A tryptophan on a strand stands out in an otherwise helical binding site on the target, a plasmid stabilization protein from Flavobacteriaceae.

Target sequence: MRIIWSVLSEKSYLNIIEQLFDKWGIQIVEKFELQVNELLKNIKNHNHICPKSIVLDLHKCVVNKHISLIYRVSKKGNIEIVLLIFNQSQHIF

Starting nanobody, numbered sequentially along its chain: QLQLVESGGGLVQAGGSMRLSCAASRNTGLYRMGWHRQAPGKQRELVAKIISRKTYYADSVKGRFTISRDNTKNTVYLQMNSLKVEDTAVYYCAAWSVVADESYWGQGTQVTVSS

Here is the predicted structure of the unmutated complex.
Amino acid sequence: MRIIWSVLSEKSYLNIIEQLFDKWGIQIVEKFELQVNELLKNIKNHNHICPKSIVLDLHKCVVNKHISLIYRVSKKGNIEIVLLIFNQSQHIF
Amino acid sequence: QLQLVESGGGLVQAGGSMRLSCAASRNTGLYRMGWHRQAPGKQRELVAKIISRKTYYADSVKGRFTISRDNTKNTVYLQMNSLKVEDTAVYYCAAWSVVADESYWGQGTQVTVSS
């Protein structure tokens, strides 16, 4: 079972990093990155299954009070990261 | 597997300039890229790093060194201007990602600044 990042998820991740850096600095950025790392380890090891969104086959995980991560499980059983979002933003996912 | 290959080091006179390059074997989009250096008898220290479009520099090199990234070539550069003898060190390219819990280092390239 592998973690796979889409182009969109990489872009959204880096955009979040830039905004966190601008607002709160490097220490908050590093904390956020550790939170994502911990979440992905828990998903990969089947220790945590995030609730499905209202869109079929997409799971939405709360990373922290500001940010959520959207993933799906591929046909091969890989964890595909689709998008990261700020919780207050308007997304159909 | 990510491989990092440095180039561009050598001998330069104080006040001179030198450009280091670091070619990565694949896309580094989720990685922080940066340069560290280690002078004889000293601890390895961060010189410059870049994540997305944000840059950071050690105080000792700020205003003299510039890190840049060309994602189409998977390459990171360190432009070093106004070089001083104290910049003499082995310079290492590094790539690391906290989310992937991975880090990689190049072999290092010697920069020697003579007076």

All structures and binding outcomes here are computed, not measured. Every mutation is in the nanobody, and each mutant is built from and compared with the current lead, initially the starting design.

## D101S

Q: D101 in CDR3 forms a salt bridge with target K41. If I introduce D101S, does predicted binding go down?

A: No, it holds steady, and the lead stays. Serine hydrogen-bonds to target N37, perhaps offsetting the lost bridge.

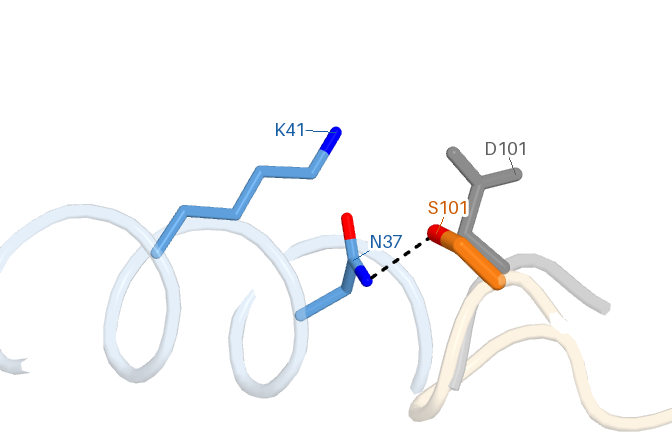
D101S near target N37 and K41, with the old side chain gray, the new one orange and target residues blue. The close-ups each come from a single predicted structure, whose polar contacts are dashed; only those that persist from model to model count as bonds in the text.

## L30K/V99T/D101K

Q: L30 in CDR1 touches target W5, E10 and Y13; V99 in CDR3 meets target W5, Y13, E33, V36 and N37; D101 pairs with target K41. What would you anticipate from L30K/V99T/D101K?

A: A predicted decline, so the mutant is dropped. No reliable pose emerges. K101 might repel target K41, but no single mutation can be blamed.

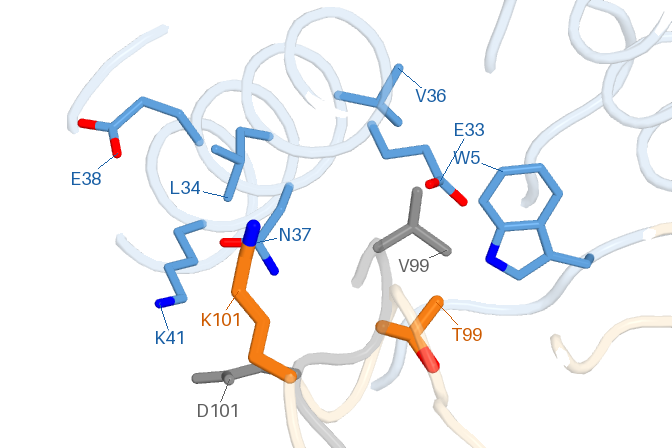
V99T/D101K overlaid on the lead's pose, near target W5, N37 and K41.

## K54N

Q: K54 in CDR2 forms a salt bridge with target D22. Would K54N bind less well than the current lead?

A: No, it is predicted to bind about as well, and is not kept. Asparagine rests against target F21 while binder R53 takes over the bridge, which may compensate.

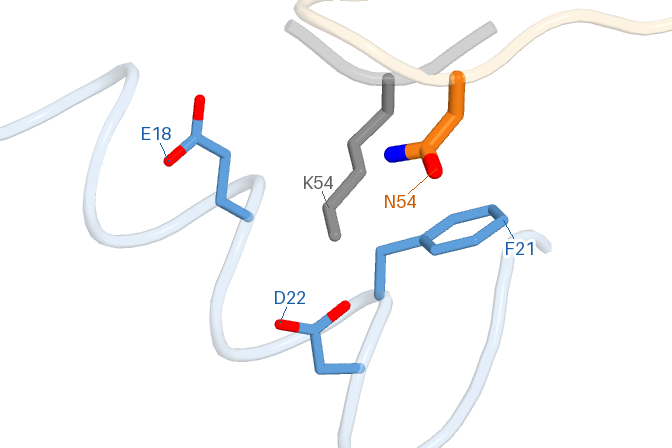
K54N beside target E18, F21 and D22.

## L30V/S52M/R53K

Q: L30 lies against target W5, E10 and Y13, while S52 and R53 in CDR2 hold target E18 by a hydrogen bond and a salt bridge. Does L30V/S52M/R53K damage the interface?

A: Yes, predicted binding suffers, and the lead stands. The pose is too uncertain to explain why.

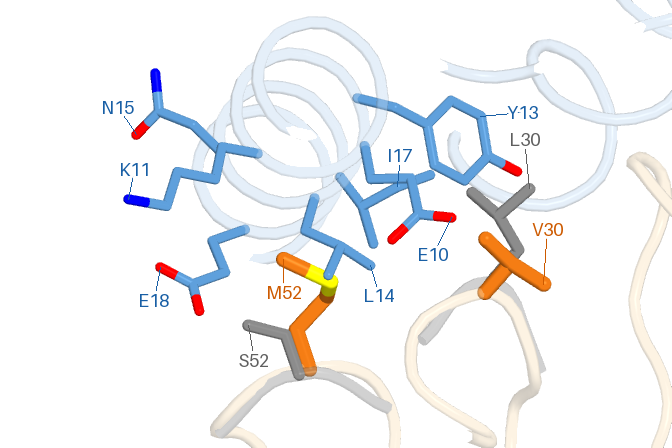
L30V/S52M overlaid on the lead's pose, near target Y13, L14 and E18.

## A100N

Q: A100 in CDR3 only grazes target N37. Is A100N going to bind worse?

A: No, about equally in the prediction, so alanine stays. Asparagine touches and hydrogen-bonds to target W5, but binder S52 loses its packing against target E18, possibly an even trade.

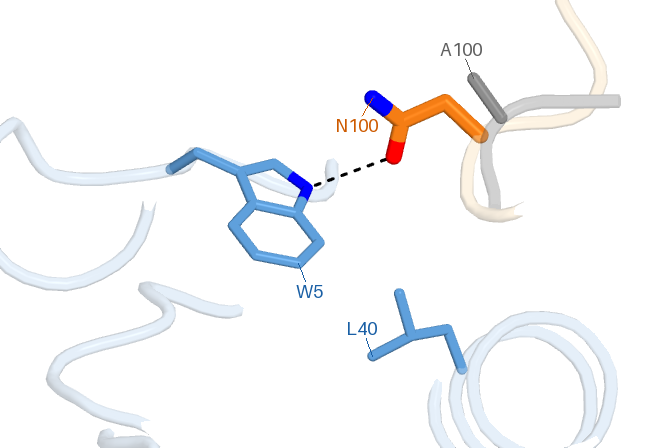
A100N beside target W5 and L40.

## R53Q/K54R/V99P

Q: R53 and K54 pair with target E18 and D22, and V99 nestles among target W5, Y13, E33 and V36. If I introduce R53Q/K54R/V99P, does predicted binding drop?

A: No, it holds level, leaving the lead unchanged. Q53 gives up its bridge, and proline, lacking a backbone NH, loses the hydrogen bond to target N37. R54 keeps its bridge and adds target F21, while binder Y56 reaches target I26, perhaps balancing the losses.

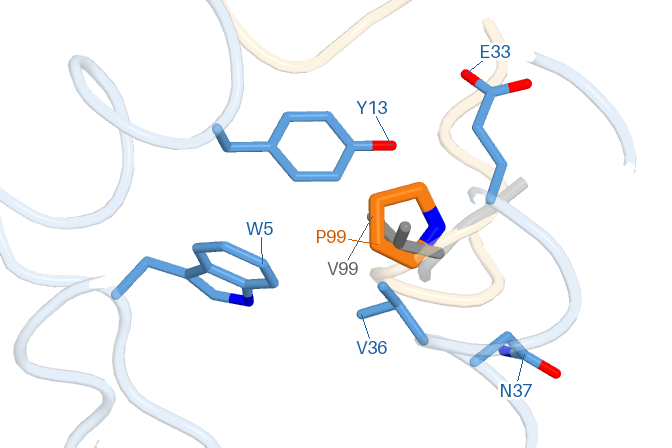
V99P among target W5, Y13, V36 and N37.

## G29A/L30I/I51P

Q: G29 in CDR1 brushes target L14, L30 meets target W5, E10 and Y13, and I51 in CDR2 leans on target I17. What would you expect from G29A/L30I/I51P?

A: Weaker predicted binding, so none is kept. Proline might distort CDR2, but with combined mutations and no dependable pose, the cause stays open.

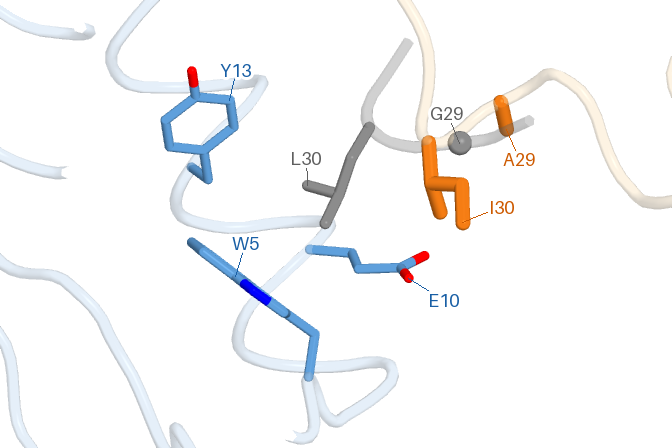
G29A/L30I overlaid on the lead's pose, near target W5, E10 and Y13.

## L30W

Q: L30 sits against target W5, E10 and Y13. Would the bulkier L30W bind less well?

A: No, about as well by prediction, and leucine remains. Tryptophan keeps the same partners, suggesting room for a large hydrophobic group, though binder V99 loses its backbone hydrogen bond to target N37.

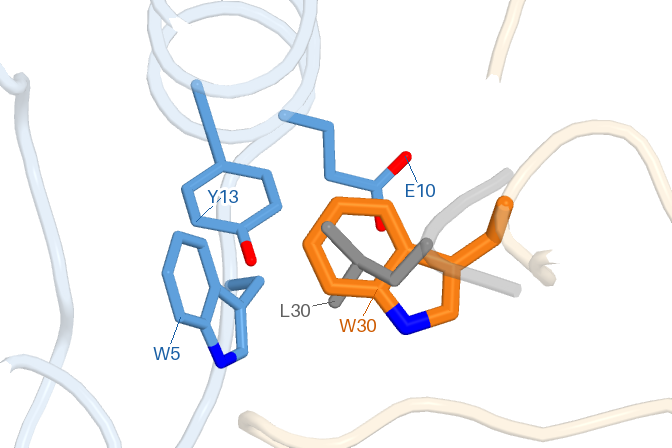
L30W beside target W5, E10 and Y13.

## K49R

Q: K49 in CDR2 makes only glancing contact with target I26 and E30. Can you tell me whether K49R harms the interface?

A: Binding is expected to hold, and the lead stays. Arginine skims the same residues with the same charge, probably changing little.

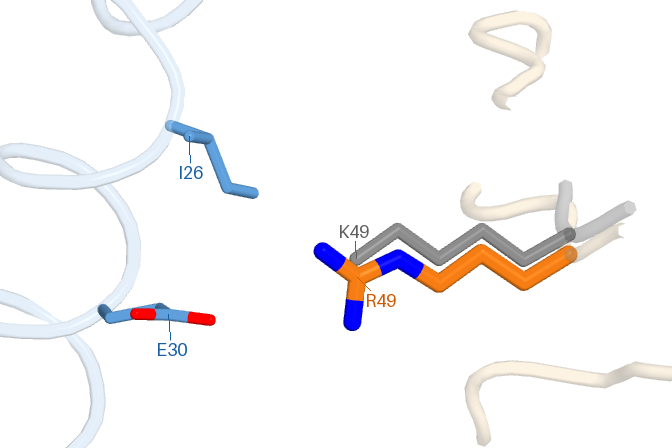
K49R near target I26 and E30.

## R32K

Q: R32 in CDR1 forms salt bridges with target E30 and E33. Is R32K going to bind worse?

A: Yes, it is predicted to, and is set aside. No trustworthy pose shows why, but positive charge alone seems insufficient; arginine's flat, hydrogen-bonding tip may matter.

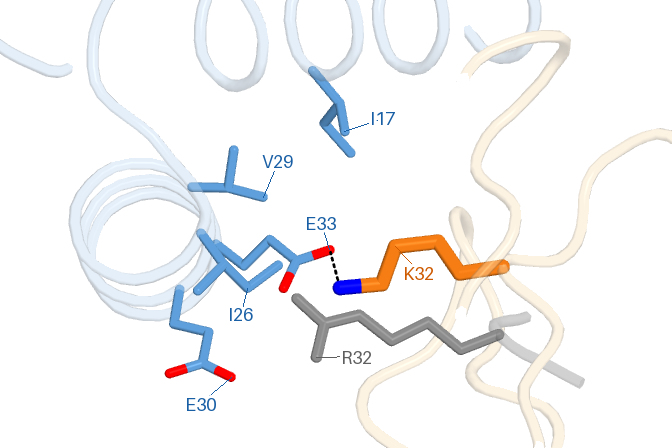
R32K near target V29, E30 and E33.

## K54V

Q: K54 pairs with target D22. If I introduce K54V, does predicted binding go down?

A: No, it goes up, and this becomes the current lead. Valine settles against target I17 and F21, a hydrophobic patch that probably suits it better than a polar side chain. Binder R53 picks up target D22 and binder I51 reaches target L14, although the bridge from binder R32 to target E30 is lost.

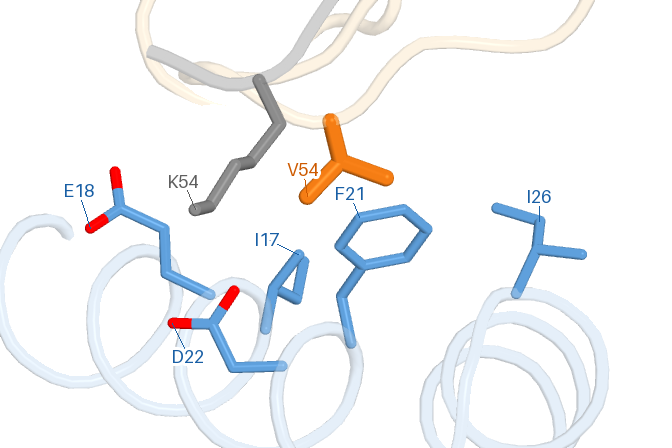
K54V beside target I17, F21 and D22.

## I51R

Q: I51 now rests on target L14 and I17. If you tried I51R, what would you anticipate?

A: A steep predicted decline, so isoleucine stays. Arginine turns to target Y13 and bridges to target E33, while binder S52 and V54 lose target L14 and I17, respectively. A new salt bridge apparently cannot replace that hydrophobic packing.

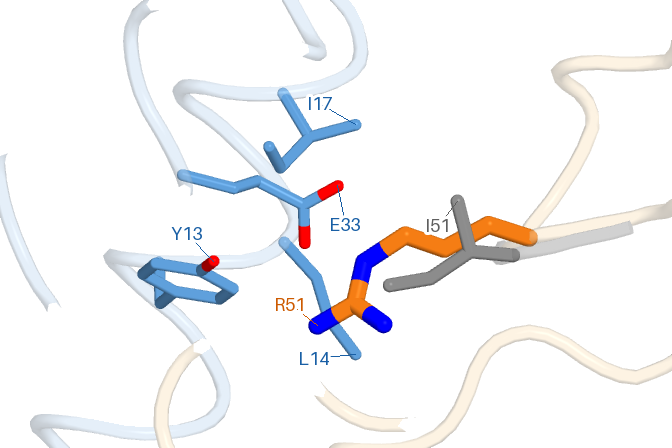
I51R among target Y13, L14, I17 and E33.

## I51V

Q: I51V shortens the side chain touching target L14 and I17. Would it bind less well than the current lead?

A: Yes, less well as modelled, and it is discarded. Valine retains only target I17, the pose shifts, and binder L30 leaves target W5 and Y13. Isoleucine's extra carbon may help seat the nanobody.

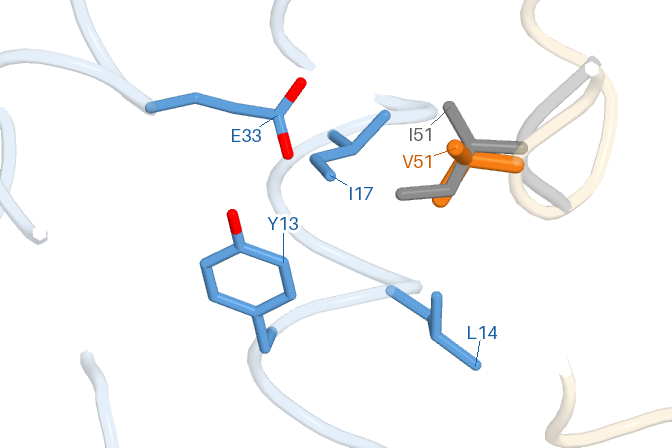
I51V near target Y13, L14 and I17.

## A100L

Q: A100 has no consistent target contact in the current lead. Does A100L damage the interface?

A: No, predicted binding benefits, and A100L is carried forward. Leucine lightly brushes target W5, perhaps shielding its ring, but contacts with target I17 and N37 are lost elsewhere, so the gain is not well explained.

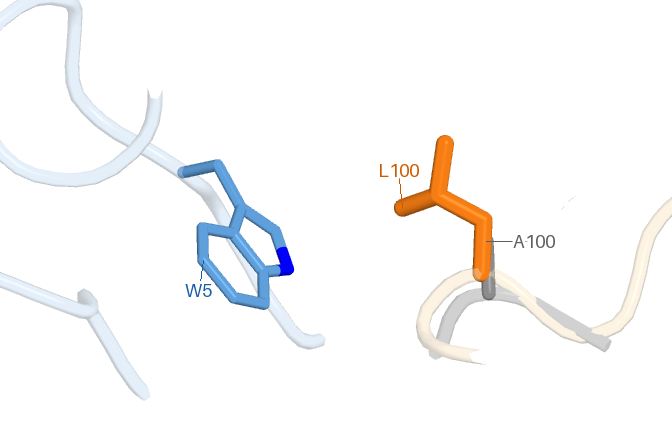
A100L beside target W5.

## L30N

Q: L30 still covers target W5, E10 and Y13. Is L30N going to bind worse?

A: Yes, far worse in the prediction, so leucine is retained. Asparagine only just reaches target E10, and binder V98 and V99 lose some of their packing. The target's aromatic pair probably needs a hydrophobic partner here.

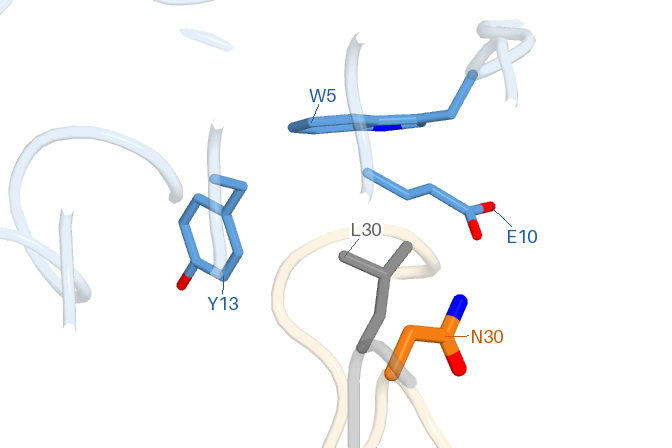
L30N near target W5, E10 and Y13.

## R32Y/V98S/V99T

Q: R32 bridges to target E33; in CDR3, V98 touches target E33, L34 and N37, and V99 touches target W5, Y13 and V36. If I introduce R32Y/V98S/V99T, does predicted binding fall?

A: No, it rises, making this the current lead. Y32 lies against target E33 and hydrogen-bonds to it. The S98 and T99 backbones both bond to target N37. Threonine keeps valine's packing while adding hydrogen bonds to target Y13 and the E33 backbone. This network plausibly helps, though no mutation can be credited alone.

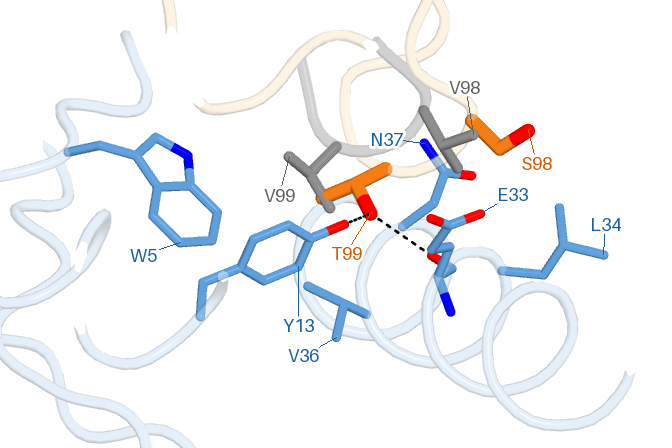
V98S/V99T among target W5, Y13, E33 and N37.

## Y32G

Q: Y32 holds target E33 through packing and a hydrogen bond. What outcome would you expect from Y32G?

A: A large predicted decline, so tyrosine stays. Glycine makes no lasting contact, and binder K49, I51 and T99 each lose an interaction, suggesting that the ring also supports the surrounding interface.

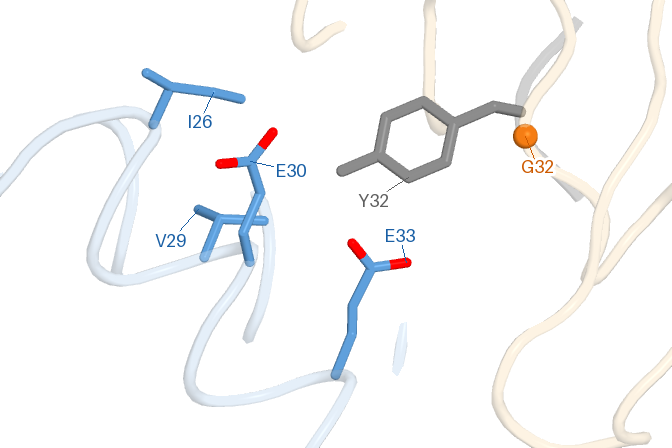
Y32G near target I26, E30 and E33.

## What the predictions favor

The best design carries R32Y/K54V/V98S/V99T/A100L and is predicted to bind far better than the start.

Final sequence: QLQLVESGGGLVQAGGSMRLSCAASRNTGLYYMGWHRQAPGKQRELVAKIISRVTYYADSVKGRFTISRDNTKNTVYLQMNSLKVEDTAVYYCAAWSSTLDESYWGQGTQVTVSS

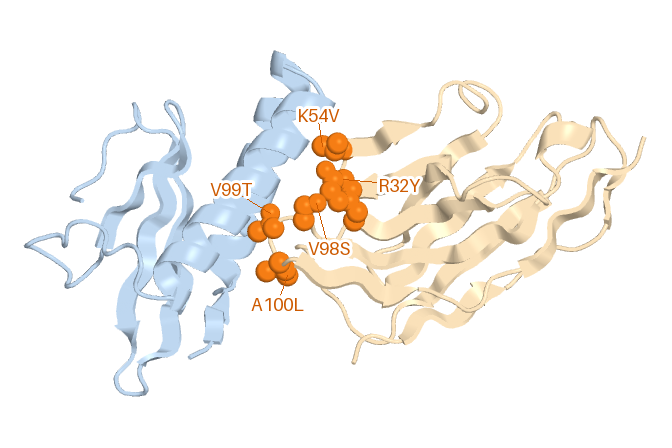
The final complex, with the target pale blue, the binder pale orange and side chains that differ from the start as orange spheres.

The predictions favor hydrophobic cover over two target patches. Target W5 and Y13 suit leucine or tryptophan at binder position 30, with leucine nearby at 100. Target L14, I17 and F21 suit isoleucine at binder position 51 and valine at 54.

Around these, they favor binder Y32, S98 and T99 as a set, hydrogen-bonding to target Y13, E33 and N37. Binder S52 and R53 engage target E18, with R53 also reaching target D22. Binder K49 and D101 pair with target E30 and K41, though both positions tolerate the single substitutions tried.

The changes to avoid, by these predictions, are a small polar residue at binder position 30, a shorter or charged one at 51, and lysine or glycine at 32.